The target is a PF08922 domain protein from Leptospira. Its site combines strands with neighboring loops and presents several aromatic side chains to a helical, 90-residue minibinder.

Target sequence: MNSITIQFQATVWIYPGKGGWHFLTLPIKTSKEVRTILDKMPRSWGMVPVIAQIGVTNWNTSIFPEKNSIKYVLPLKADIRKKEKITVNQKIRVSITIQF

Starting binder sequence: NELSEEEEYQQMLEELRQQGYPVDDSPKSRKKHREAFKKYRKARKKYGKTEIFKGAKNFSEFMKAAKKNWPLLTEEEMADVMDINQILNQ

Co-folded model of the target and the binder:
Amino acid sequence: MNSITIQFQATVWIYPGKGGWHFLTLPIKTSKEVRTILDKMPRSWGMVPVIAQIGVTNWNTSIFPEKNSIKYVLPLKADIRKKEKITVNQKIRVSITIQF
Amino acid sequence: NELSEEEEYQQMLEELRQQGYPVDDSPKSRKKHREAFKKYRKARKKYGKTEIFKGAKNFSEFMKAAKKNWPLLTEEEMADVMDINQILNQ
């Protein structure tokens, strides 16, 4: 079992729709690092399981590929946003850990 | 035209092999795949007839529909799909 932890900063945005999801978009550099790791692991319909951390809060989630892009997005669940007082347009530092 | 539960499970295993997942006969591997299948069946019972998922005929199409439409999923749908995916990648 191998793991890698990647840190990045991103600005929170809201997808207008039924789900009401808040997201972070992984920067291009970070997204490329993820894709390099994926070449060494089974395909998962493109959804990459990660352990995410913001501040002192860790949680299990996945990153999702953007359509027609090399970038990934990270969803921000309501309970995580409440714990870390995350709001739209806030720039935050995030760590993701991928096990492969 | 309708697969038995066991036939559907075996179809899921073949789909996993085609996607590049290691699928072997070990007890650990079988437990993992049965758990993922059980969660998939539960999720499909809950929202398989919704607009996002109604066209999905099998496990692979269900997961692809979730991937394609991820911004539109409810928190429950997203959590279930991510849980299934996490189990498969253990």

All structures and effects on binding are computed, and none has been tested experimentally. Each mutant carries replacements in the binder and is compared with the current lead, initially the starting design.

## Mutant 1: M78→R and Q86→I

In helix 4, M78 rests against target W21 and F64, while Q86 grazes target P49 and N60. Predicted binding after M78→R and Q86→I is greatly reduced, and no reliable pose emerges. A charge between aromatic rings may be costly, but the two effects cannot be separated.

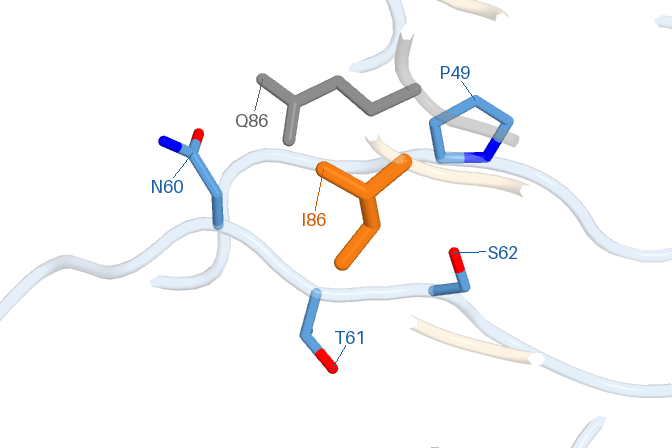
Q86→I is shown with the old side chain gray, the new one orange, and target P49, N60, T61 and S62 blue. The close-ups each come from a single predicted structure, whose polar contacts are dashed; the description keeps to bonds found in a majority of the models.

## Mutant 2: M82→K

M82 in helix 4 lies across target T61, S62 and F64. One would expect the M82→K mutant to bind far more weakly than the current lead. Its placement is uncertain, plausibly because lysine puts a charge where methionine covers a strand surface.

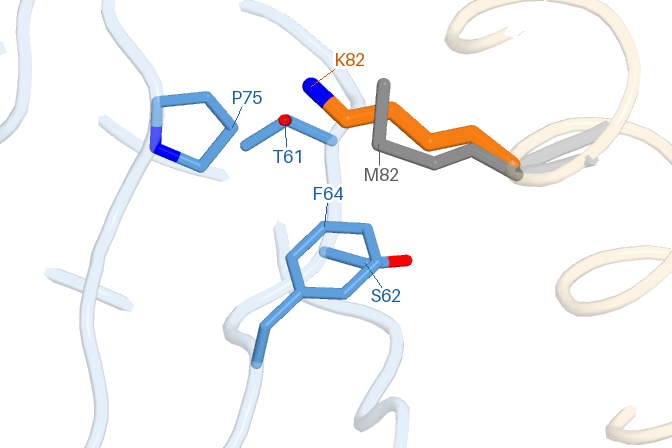
M82→K, overlaid on the earlier design's pose, is shown with target T61, S62, F64 and P75.

## Mutant 3: N85→E

N85 in helix 4 hydrogen-bonds to the backbone of target M47. Carrying N85→E, the design is predicted to be a weaker binder than the current lead. It has no dependable pose. Glutamate adds charge and lacks the amide's hydrogen-bond donor, either of which could matter.

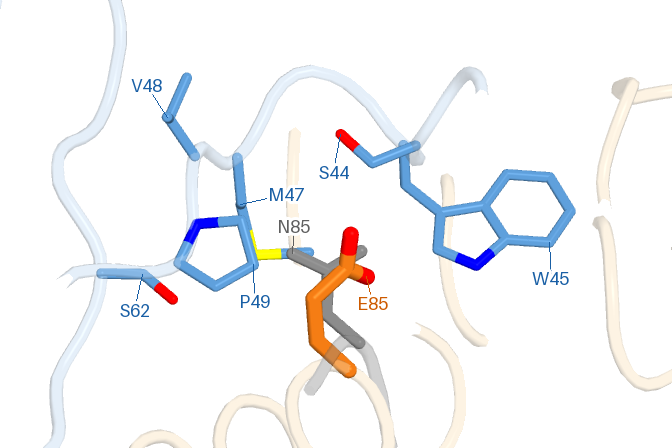
N85→E is shown with target W45, M47 and P49.

## Mutant 4: E75→K

E75 in helix 4 touches target W21 and hydrogen-bonds to the backbone of target A78. With E75→K, modeled binding goes down. The pose is unresolved, but lysine cannot accept a backbone hydrogen bond and may be repelled by target K77.

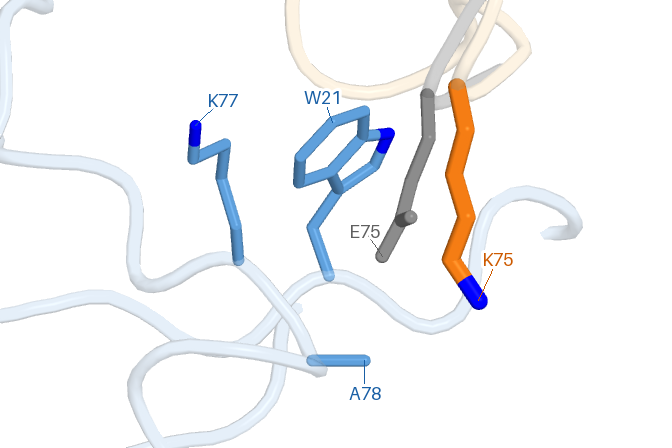
E75→K is shown with target W21, K77 and A78.

## Mutant 5: P71→G

P71 in helix 3 sits against target Y15. The P71→G mutant's affinity is estimated to be higher than that of the current lead, which it replaces. Glycine only brushes target Y15, W21 and F23, while binder W70 gains contact with target Y15. Removing the rigid proline ring may let the neighboring tryptophan settle more closely.

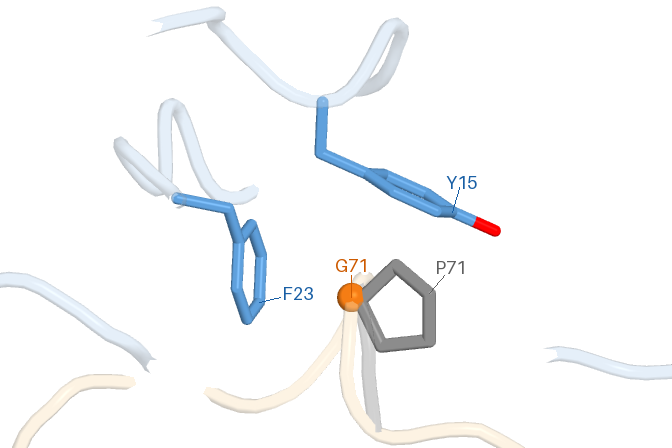
P71→G is shown with target Y15 and F23.

## Mutant 6: Q19→Y and M63→A

Q19 in helix 1 and M63 in helix 3 both contact target W45. Predicted binding after Q19→Y and M63→A is reduced, with no reliable pose. Alanine may leave a gap beside the tryptophan, or tyrosine may crowd it.

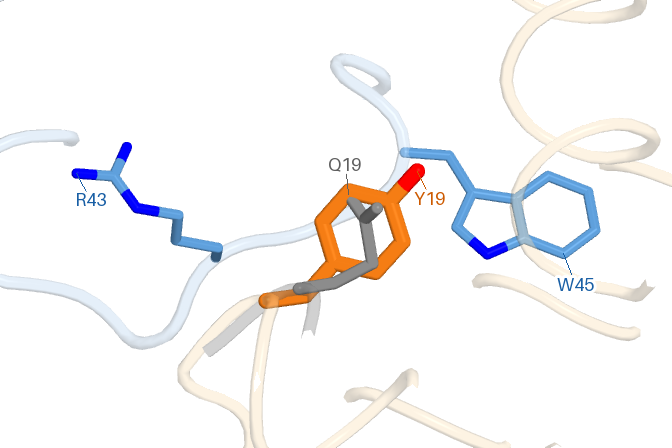
Q19→Y is shown with target R43 and W45.

## Mutant 7: K64→R and M82→Y

K64 in helix 3 lies against target W45, and M82 covers target T61, S62 and F64. One would expect K64→R with M82→Y to weaken binding greatly. The mutant cannot be placed with confidence. A rigid ring may fit poorly where flexible methionine sits, although this pair does not isolate the cause.

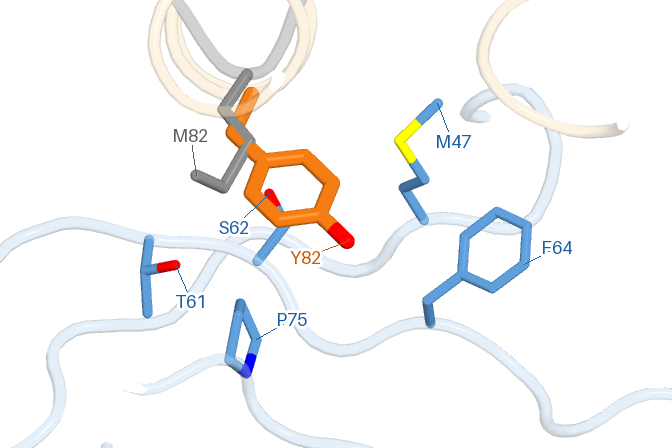
M82→Y is shown with target T61, S62 and F64.

## Mutant 8: N85→H

In the current lead, N85 touches target M47 and hydrogen-bonds to its backbone. Carrying N85→H, the design is predicted to be a weaker binder. Histidine contacts target M47, V48 and P49 and bonds to target S62 instead. As with glutamate, the result suggests that asparagine's backbone bond is hard to replace.

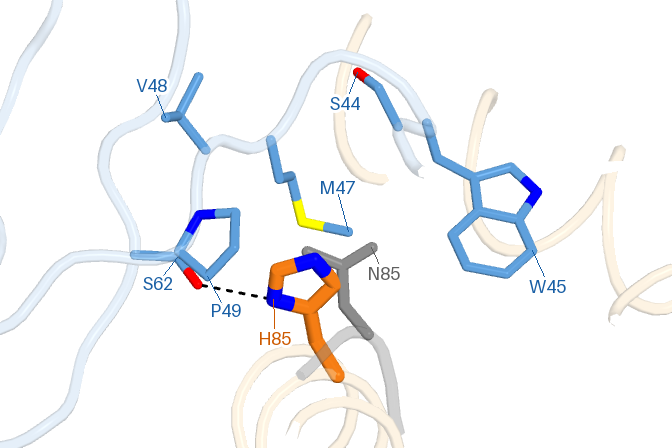
N85→H is shown with target M47, V48, P49 and S62.

## Mutant 9: Q86→R

Q86 now contacts target P49 and hydrogen-bonds to the backbone of target T61. With Q86→R, computed binding goes up, and the replacement joins P71→G in the lead.

Arginine only grazes target P49, and binder N89 loses its contact there. Elsewhere, binder Q19 reaches target R43, binder N85 meets target S44, and binder Y21 bonds to that serine's backbone. The gain may reflect a broader shift, since arginine's own contacts do not explain it.

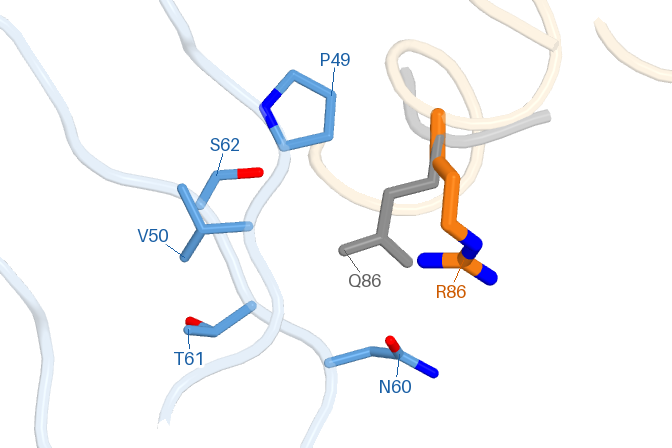
Q86→R is shown with target P49, N60 and T61.

## Mutant 10: K64→R

K64 rests on target W45. The K64→R mutant's affinity is estimated to be close to that of the current lead, so lysine stays. Arginine, also long and positive, keeps the contact. This points to M82→Y as the likely problem in mutant 7.

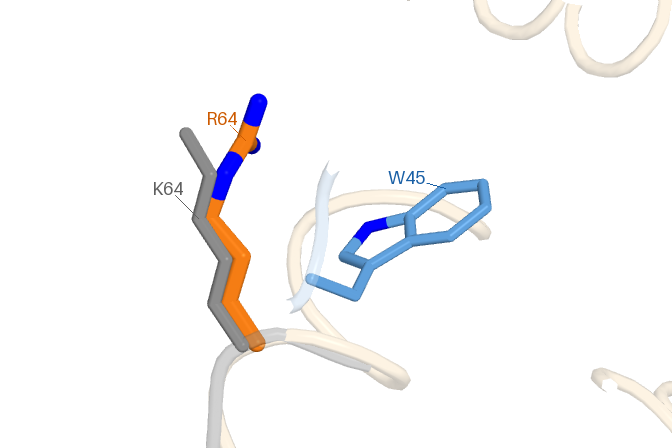
K64→R is shown with target W45.

## Mutant 11: T74→V

T74, in the loop before helix 4, lightly touches target W21. Predicted binding after T74→V is reduced. Valine's contact is equally marginal, while binder N89 regains target P49 and binder N85 loses target S44. The contacts give no clear cause, though the threonine hydroxyl may help stabilize the start of the helix.

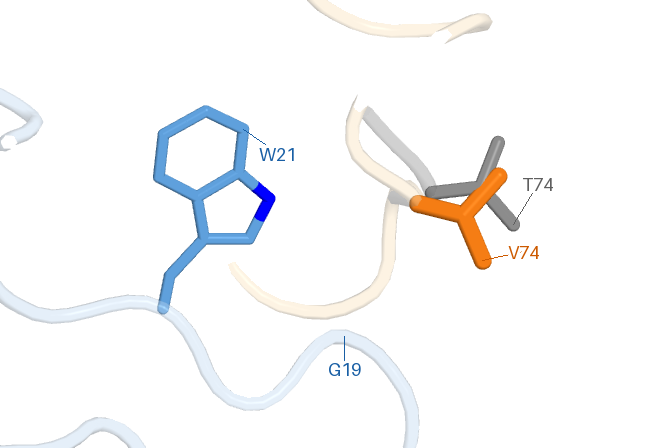
T74→V is shown with target G19 and W21.

## Mutant 12: K67→T and A79→D

K67 in helix 3 touches target P65, whereas A79 in helix 4 has no consistent partner. One would expect the mutant with K67→T and A79→D to bind far more tightly than the current lead, and both are carried forward.

Threonine fits against target G46, M47 and P65, and aspartate forms a salt bridge with target K77. Binder N89 regains target P49, while the contacts gained in mutant 9 disappear. Closer packing by a compact side chain, charge pairing, or both could account for the improvement.

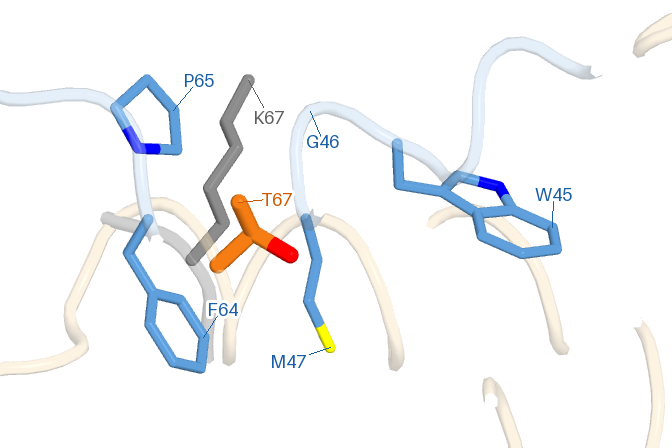
K67→T is shown with target G46, M47 and P65.

## Mutant 13: Q19→W

Q19 contacts target W45, and its backbone hydrogen-bonds to that of target R43. Carrying Q19→W, the design is predicted to bind much like the current lead, which stands. Tryptophan lies against target S44 and W45, and binder N85 gains a hydrogen bond to the latter. These additions may offset the lost backbone bond.

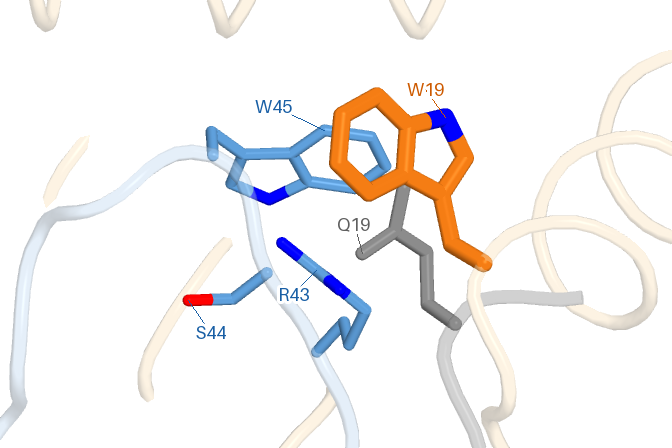
Q19→W is shown with target R43, S44 and W45.

## Mutant 14: Y21→I

Binder loop residue Y21 touches target P42 and W45. With Y21→I, modeled binding stays about level, and tyrosine is retained. Isoleucine keeps only the W45 contact, suggesting that an aliphatic side chain suffices here.

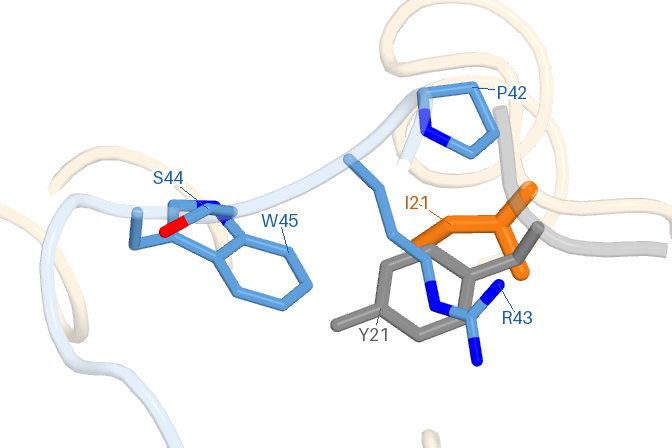
Y21→I is shown with target P42, R43, S44 and W45.

## Mutant 15: L72→R

L72, at the end of helix 3, leans on target Y15. The L72→R mutant's affinity is estimated to be similar to that of the current lead, so leucine stays. Arginine preserves the contact, perhaps using its hydrocarbon stem while its charge remains in water.

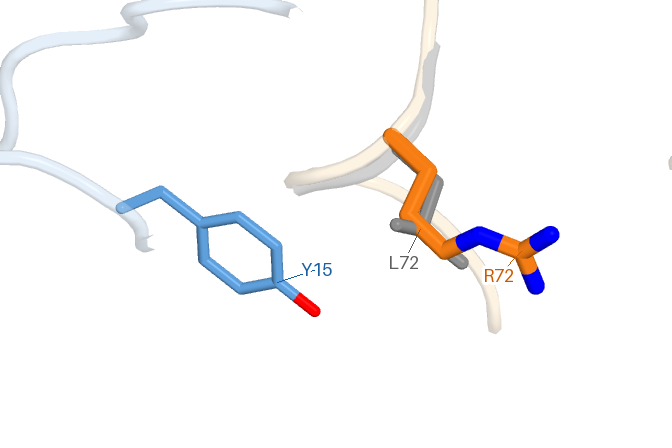
L72→R is shown with target Y15.

## Mutant 16: G20→S and W70→V

Loop residue G20 grazes target P42. W70 in helix 3 contacts target W13, Y15, F23, F64, E66 and V73 and hydrogen-bonds to the backbone of target P65. Predicted binding after G20→S and W70→V is essentially unchanged, and neither is adopted.

Serine remains peripheral, and valine retains only target F23 and F64. Binder M78 gains target P75, while binder N89 loses target P49. These contacts do not readily explain why losing so large a ring is tolerated, though covering the two phenylalanines may be enough.

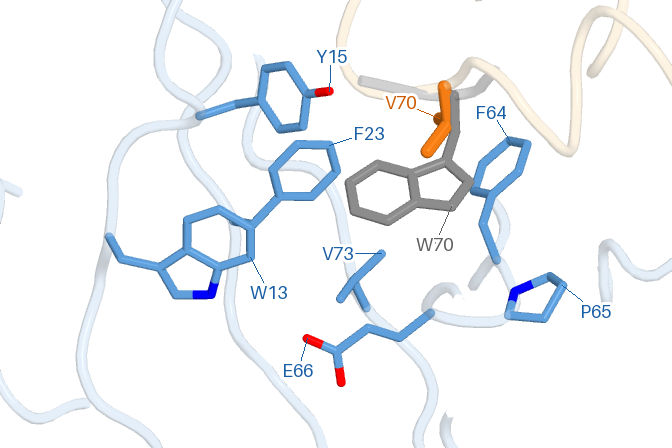
W70→V is shown with target W13, Y15, F23, F64 and P65.

## Mutant 17: K64→R

K64 still lies against target W45 in the lead containing T67 and D79. One would expect the K64→R mutant to bind about as tightly as this lead, which is kept. Arginine again preserves the contact, consistent with either cation suiting the aromatic ring.

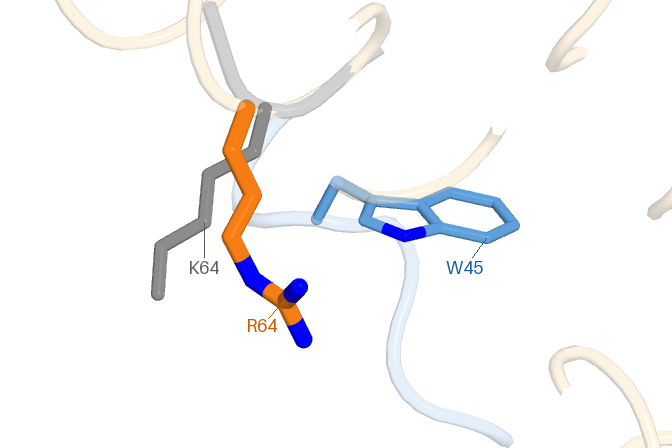
K64→R is shown beside target W45.

## Mutant 18: G20→L and K64→L

G20 brushes target P42, and K64 flanks target W45. Carrying G20→L and K64→L, the design is predicted to be a far weaker binder than the current lead. No reliable pose results. Leucine might strain the loop at position 20 or remove a favorable cation–aromatic interaction at 64, but neither replacement is tested alone.

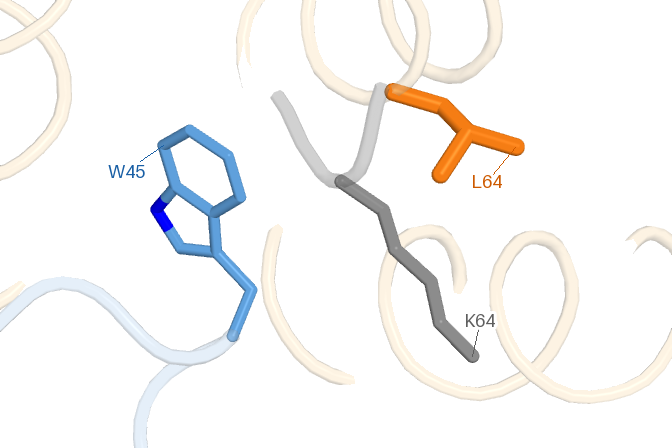
K64→L is shown with target W45.

## Mutant 19: L73→K

Loop residue L73 hydrogen-bonds through its backbone to target W21. With L73→K, computed binding goes down. The bond persists, binder P22 gains contact with target P42, and binder E75 bonds to the backbone of target A78, while binder L88 loses target W45. These mixed changes leave the decline unexplained.

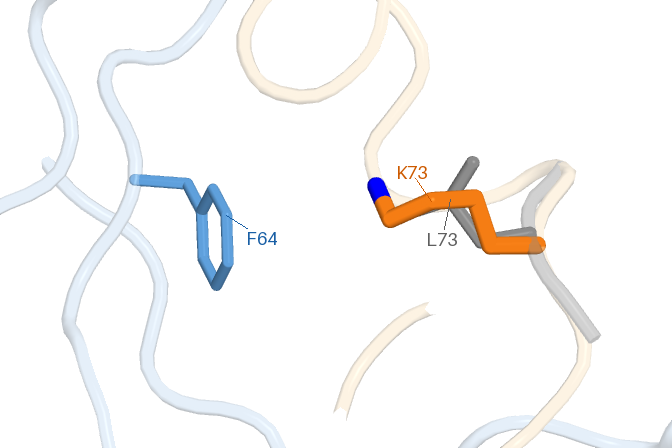
L73→K is shown with target F64.

## The resulting design and the target's preferences

The best design is mutant 12, which carries K67→T, P71→G, A79→D and Q86→R and is predicted to bind far better than the starting design.

Final binder sequence: NELSEEEEYQQMLEELRQQGYPVDDSPKSRKKHREAFKKYRKARKKYGKTEIFKGAKNFSEFMKAATKNWGLLTEEEMDDVMDINRILNQ

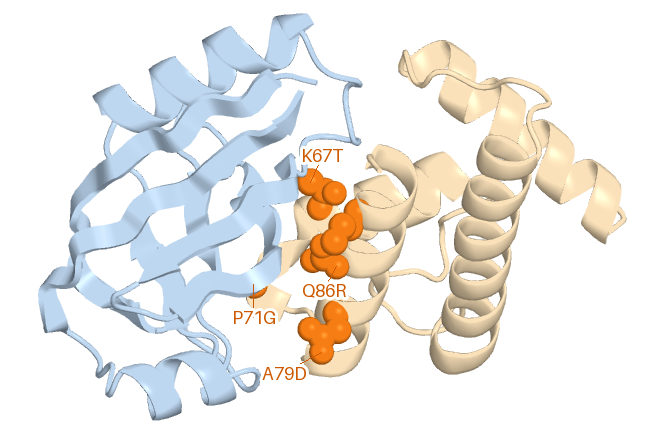
The final complex is shown with the target pale blue, the binder pale orange, and side chains that differ from the start as orange spheres.

The predictions favor a binder that surrounds target W45, here with residues including L16, Y21, F59, M63 and K64, and covers target W21 and F64 with nonpolar side chains. On helix 4, they favor keeping methionine at 78 and 82, glutamate at 75, and asparagine at 85 for the backbone of target M47. They also favor glycine at 71, arginine at 86, and threonine at 67 together with an aspartate at 79 facing target K77.

Binder position 64 accepts lysine or arginine, 19 tryptophan, 21 isoleucine and 72 arginine, while 70 tolerates valine alongside serine at 20. The models argue against lysine at 73, 75 or 82, valine at 74, and glutamate or histidine at 85. Tyrosine at 82 is probably also unfavorable. Arginine at 78, alanine at 63 and leucine at 20 or 64 warrant caution, although the evidence comes only from paired replacements.